# Redesigning a nanobody against a DUF6794 domain-containing protein

The target is a DUF6794 domain-containing protein: MSDEKNTKLPETVDEAVSQILDGMSADDKKSLKNTQKKDLIKFHFGWGMGIRNGFGLWNPDSPLLKSMGEVHPDDASGVIIEAVWKKLQEK

The starting nanobody, numbered sequentially rather than by an antibody scheme: QVQLQESGGGLVQPGGSLRLSCAASGFTLSDYESRWYRQAPGEEREFVAFINQKSTLINYADSVKGRFTISRDNGKNTLYLQMNSLKPEDTAVYFCVANRPLSDPSWGQGTQVTVSS

All structures and binding effects here are computed, and would need experiments to confirm them.

## Trial 1: L102M

Given L102M, the model expects improved binding. In CDR3, L102 rests against target D28, S31, L32, F43 and W47, and methionine keeps those same neighbors. Binder K54 also gains a contact with target G23.

The contacts alone say little about the gain, though a flexible, unbranched side chain may fit this partly aromatic patch better. M102 is carried forward.

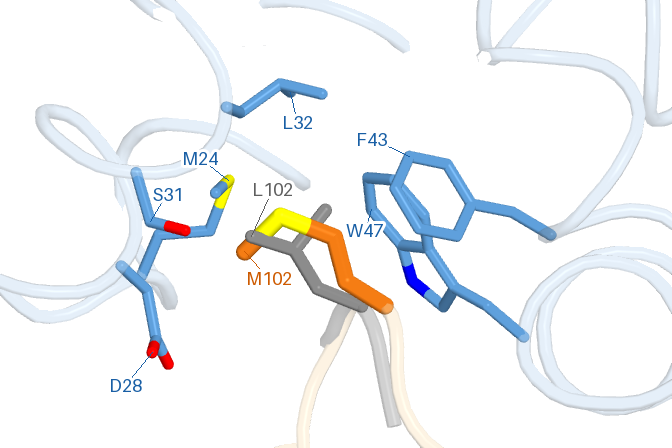
L102M with the old side chain in gray, the new one in orange, and target M24, D28, S31, L32, F43 and W47 in blue. Here and below, any dashes link polar atoms that lie close in one sampled model; the text follows the consensus of the predictions, so the two can differ.

## Trial 2: F50S

Here F50S lowers predicted binding. The CDR2 phenylalanine lies against target N53 and G54, whereas serine makes no lasting contact. The pose shifts, and binder N59 loses its hydrogen bond to the backbone of target N53. Glycine leaves the target's backbone exposed, and serine is probably too small to cover it. F50 stays.

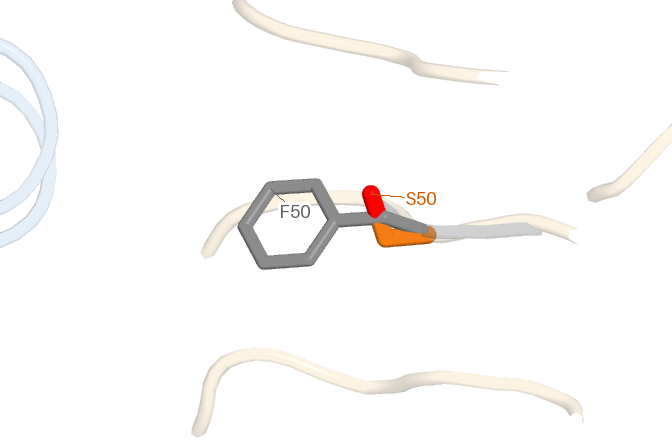
F50S, with the old binder laid onto the new pose.

## Trial 3: K54F

If the binder takes K54F, the complex is predicted to form far less readily. K54, in CDR2, touches target D22 and G23 and hydrogen-bonds to the D22 backbone. Phenylalanine keeps only the G23 contact.

Losing a hydrogen bond donor and a positive charge beside an aspartate is the likely cost, and a new backbone bond between binder T56 and target T7 does not make up for it. K54 stays.

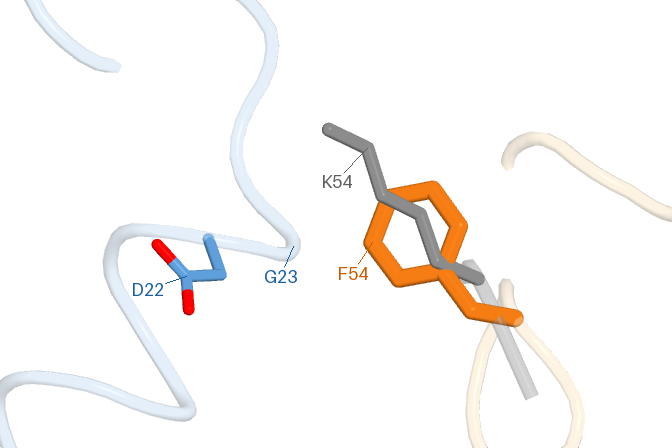
K54F beside target D22 and G23.

## Trial 4: E33W

With E33W, the model expects stronger binding. The CDR1 glutamate only grazes target W47 and G50, while tryptophan settles against both and reaches I20, I51 and F55. Elsewhere, binder R35 gains a hydrogen bond to target N53, and binder K54 a salt bridge to target D22.

This hydrophobic patch offers little to a carboxylate, so covering it with a large ring plausibly explains the gain. W33 joins M102 in the best design so far.

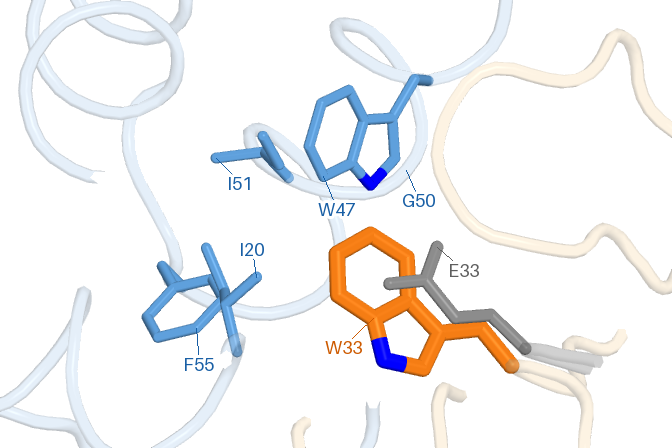
E33W with target I20, W47, G50, I51 and F55.

## Trial 5: R100E

Here R100E weakens modelled binding. R100, in CDR3, forms a salt bridge with target D28 and a hydrogen bond with target S25. Glutamate loses both and puts a negative charge close to D28, presumably turning attraction into repulsion. R100 is kept.

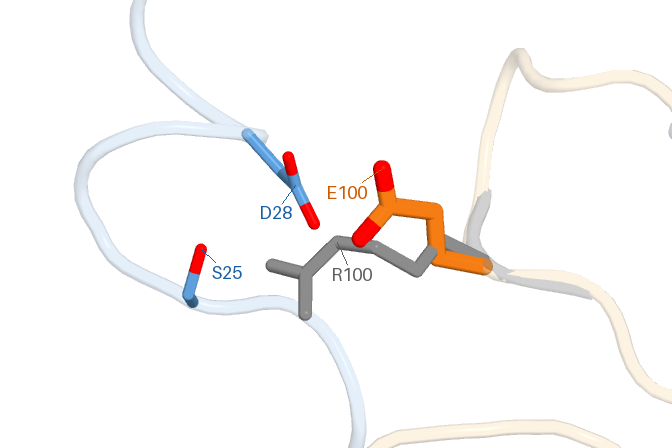
R100E near target S25 and D28.

## Trial 6: F50M

If the binder undergoes F50M, the complex is expected to form much less readily. Methionine still touches target G54 but lets go of target N53. Binder W33 also loses target I20 and W47, and the bond from binder R35 to target N53 disappears.

Being hydrophobic is apparently not enough: the flat ring may also help position W33. The replacement is dropped.

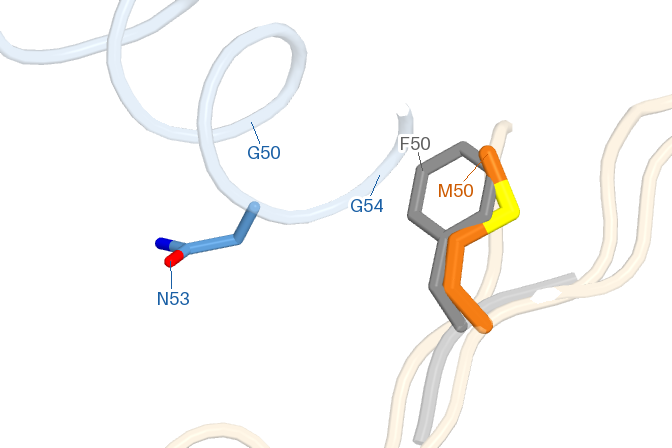
F50M with target G50, N53 and G54.

## Trial 7: F50G

Given F50G, the model expects sharply diminished binding. Without a side chain, this position no longer holds target N53 or G54. Binder W33 picks up G54 but again loses target I20 and W47, which supports the idea that F50 braces the tryptophan. Phenylalanine remains.

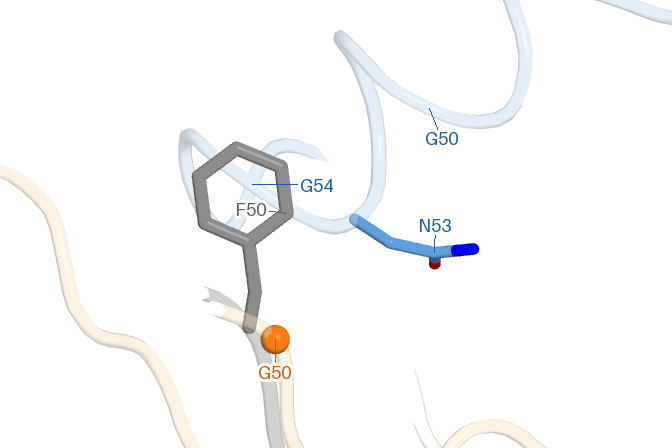
F50G with target G50, N53 and G54.

## Trial 8: L57R, M102W and P105Y

Together, L57R, M102W and P105Y greatly lower predicted binding. Beforehand, binder L57 touches target L9 and F55, binder M102 sits by target L32, F43 and W47, and binder P105 rests on target G46.

The variant has no reliable pose, so its contacts cannot be read. Charge on a hydrophobic patch or crowding in CDR3 could be responsible, but no replacement can be singled out. None is kept.

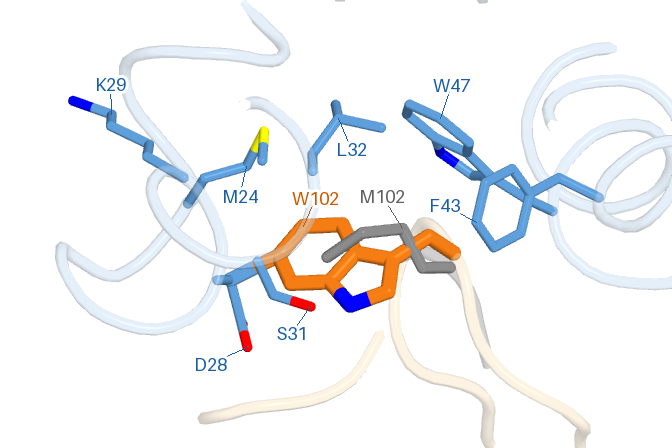
M102W among target residues including M24, L32, F43 and W47.

## Trial 9: N99Q

If the binder takes N99Q, the complex is predicted to form about as readily. N99, in CDR3, just brushes target G46 and W47, and the longer glutamine reaches the G46 backbone with a hydrogen bond. Meanwhile, binder W33 loses target I20 and binder R35 loses target N53, so gains and losses may cancel. The best design so far retains N99.

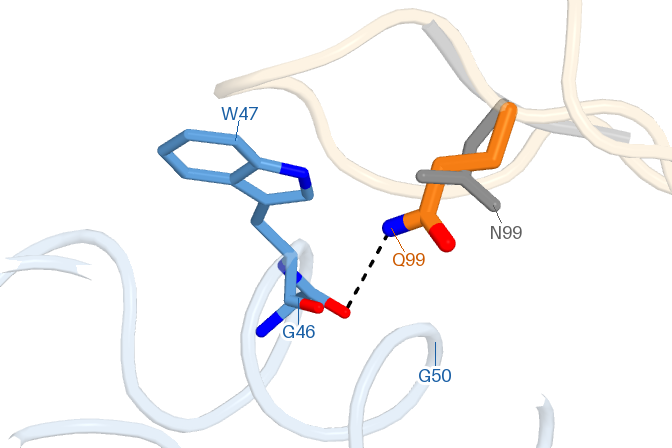
N99Q beside target G46, W47 and G50.

## Trial 10: L57M, N59L and S103T

Given L57M, N59L and S103T, the model expects much weaker binding. In CDR2, M57 keeps target F55 but loses L9. Binder L59 still touches target L9, but gives up target G54 and the hydrogen bond to the N53 backbone. In CDR3, T103 gains a backbone-to-backbone bond with target W47.

Leucine cannot hydrogen-bond through its side chain, which makes N59L a suspect, though it is not tested alone. All are discarded.

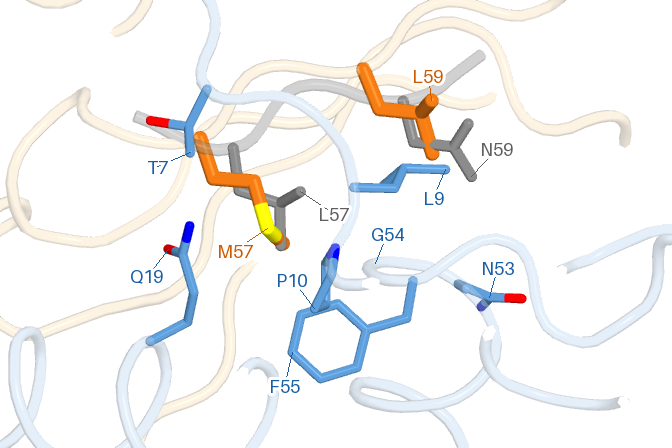
L57M and N59L with target residues including L9, N53, G54 and F55.

## Trial 11: I58V

Here I58V keeps predicted binding roughly steady. I58, in CDR2, skims target N6 and L9, while valine rests against N6. Both side chains are branched and hydrophobic, and the extra carbon seems to matter little beside this target loop. I58 stays.

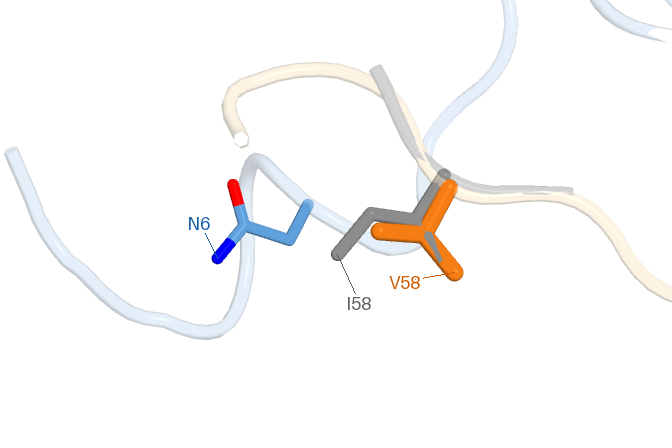
I58V next to target N6.

## Trial 12: S55T, L57R and N59R

If the binder undergoes S55T, L57R and N59R, the complex is expected to form far less readily. S55 has no stable target contact to lose, but L57 and N59 together cover target L9, G54 and F55, and N59 bonds to the target N53 backbone.

No dependable pose emerges afterward. Long, charged arginines may suit that largely nonpolar surface poorly, but this is only an inference. The set is dropped.

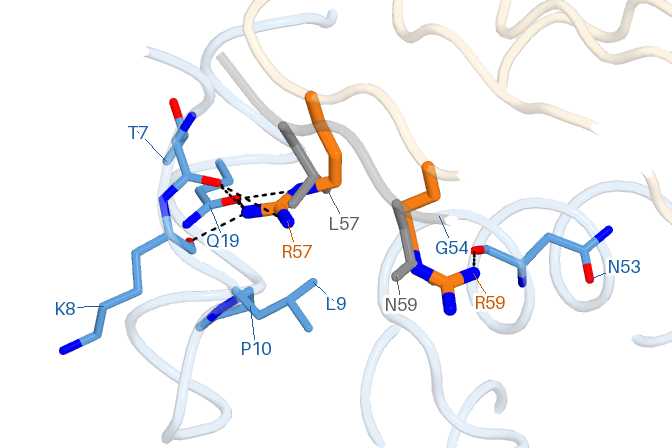
L57R and N59R with target residues including K8, L9, N53 and G54.

## Trial 13: W33N

With W33N, the model expects greatly reduced binding. Tryptophan spans target I20, W47, G50, I51 and F55, and asparagine holds none of them. Like the original glutamate, it seems too small and polar for this patch. W33 is retained.

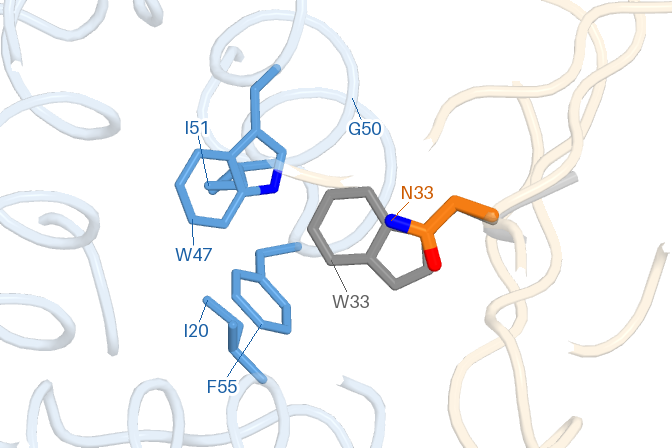
W33N with target I20, W47, G50, I51 and F55.

## Trial 14: R35S, T56N and N99Q

Together, R35S, T56N and N99Q raise predicted binding. S35, in CDR1, gives up arginine's hydrogen bond to target N53. N56, in CDR2, loses threonine's bond to target Q19 and only grazes the surface. Q99 again bonds to the backbone of target G46. Nearby, binder L57 gains target P10 and Q19, and binder I58 gains target T7, although binder K54 and R100 lose hydrogen bonds.

Closer CDR2 packing may outweigh the lost bonds. N99Q alone changes little, so the gain appears to need at least one of the other replacements. All three enter the best design so far.

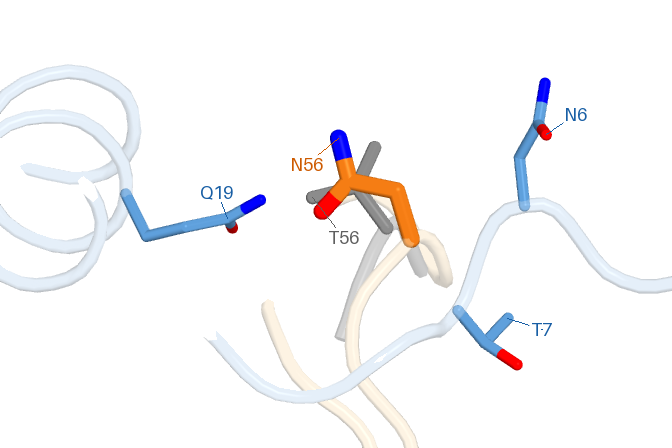
T56N near target N6, T7 and Q19.

## Trial 15: W33E, N56T and M102L

If the binder takes W33E, N56T and M102L, all returns to starting residues, the complex is predicted to form less readily. E33 merely brushes target W47, where tryptophan also covers G50, I51 and F55. Binder position 56 makes little contact either way. L102 keeps target L32, F43 and W47, but trades M24 and D28 for S31.

The earlier single replacements point to positions 33 and 102 as the likely causes. The reversions are not kept.

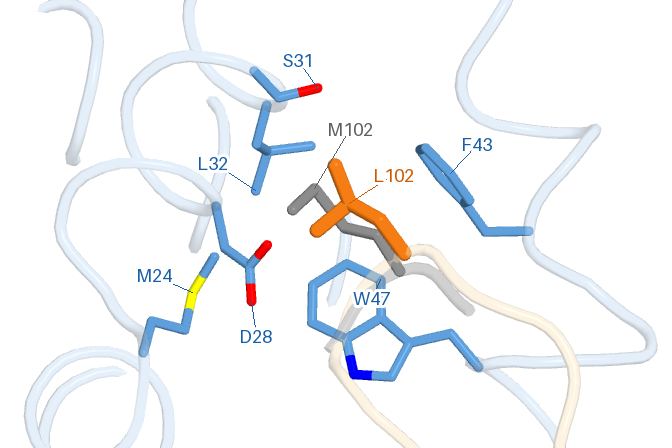
M102L with target M24, D28, S31, L32, F43 and W47.

## Trial 16: L57W

Given L57W, the model expects diminished binding. Leucine touches target L9, P10, Q19 and F55. Tryptophan leaves L9 and P10 for target I20 and G54, and hydrogen-bonds to the G54 backbone. Binder W33 loses target F55, suggesting that the bulky rings compete for the same surface. L57 stays.

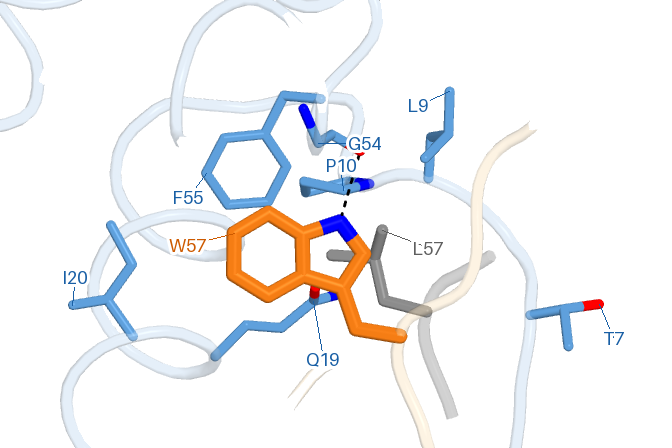
L57W with target residues including L9, P10, Q19, I20, G54 and F55.

## The resulting design

The overall best comes from trial 14. It carries E33W, R35S, T56N, N99Q and L102M, has a confidently modelled interface, and is predicted to bind far better than the start.

Its sequence: QVQLQESGGGLVQPGGSLRLSCAASGFTLSDYWSSWYRQAPGEEREFVAFINQKSNLINYADSVKGRFTISRDNGKNTLYLQMNSLKPEDTAVYFCVAQRPMSDPSWGQGTQVTVSS

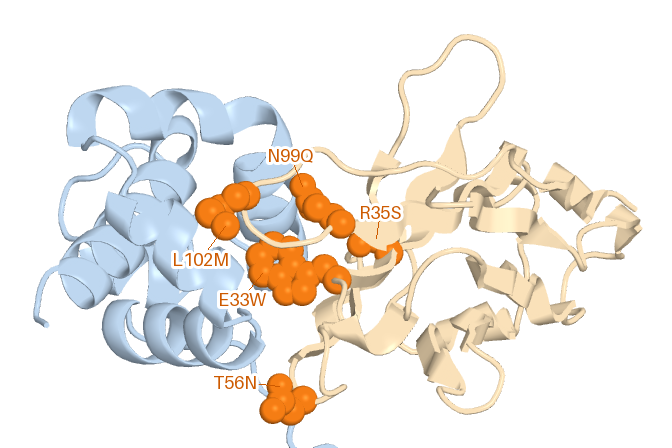
The final complex, with the target in pale blue, the binder in pale orange and side chains that differ from the start as orange spheres.

## What this target wants from a binder

The predictions favor well-fitted hydrophobic side chains at the core. That means tryptophan at binder position 33 over target W47, G50, I51 and F55, and methionine at 102 against target M24, L32, F43 and W47. Phenylalanine at 50 beats every alternative tried over target G54, and leucine at 57 suits the surface around target L9 and F55.

Around that core, they favor positive charges at binder 54 and 100, facing target D22 and D28. Amide side chains at binder 59 and 99 accompany hydrogen bonds to the target backbone, though neither has a benefit shown in isolation. Binder position 58 accepts isoleucine or valine.

They disfavor small or polar residues at 33, losing the ring at 50, phenylalanine at 54, a negative charge at 100 and tryptophan at 57. Both combinations containing arginine at 57 also fare poorly. A new hydrogen bond does not guarantee better predicted binding, so check what the neighboring residues lose in exchange.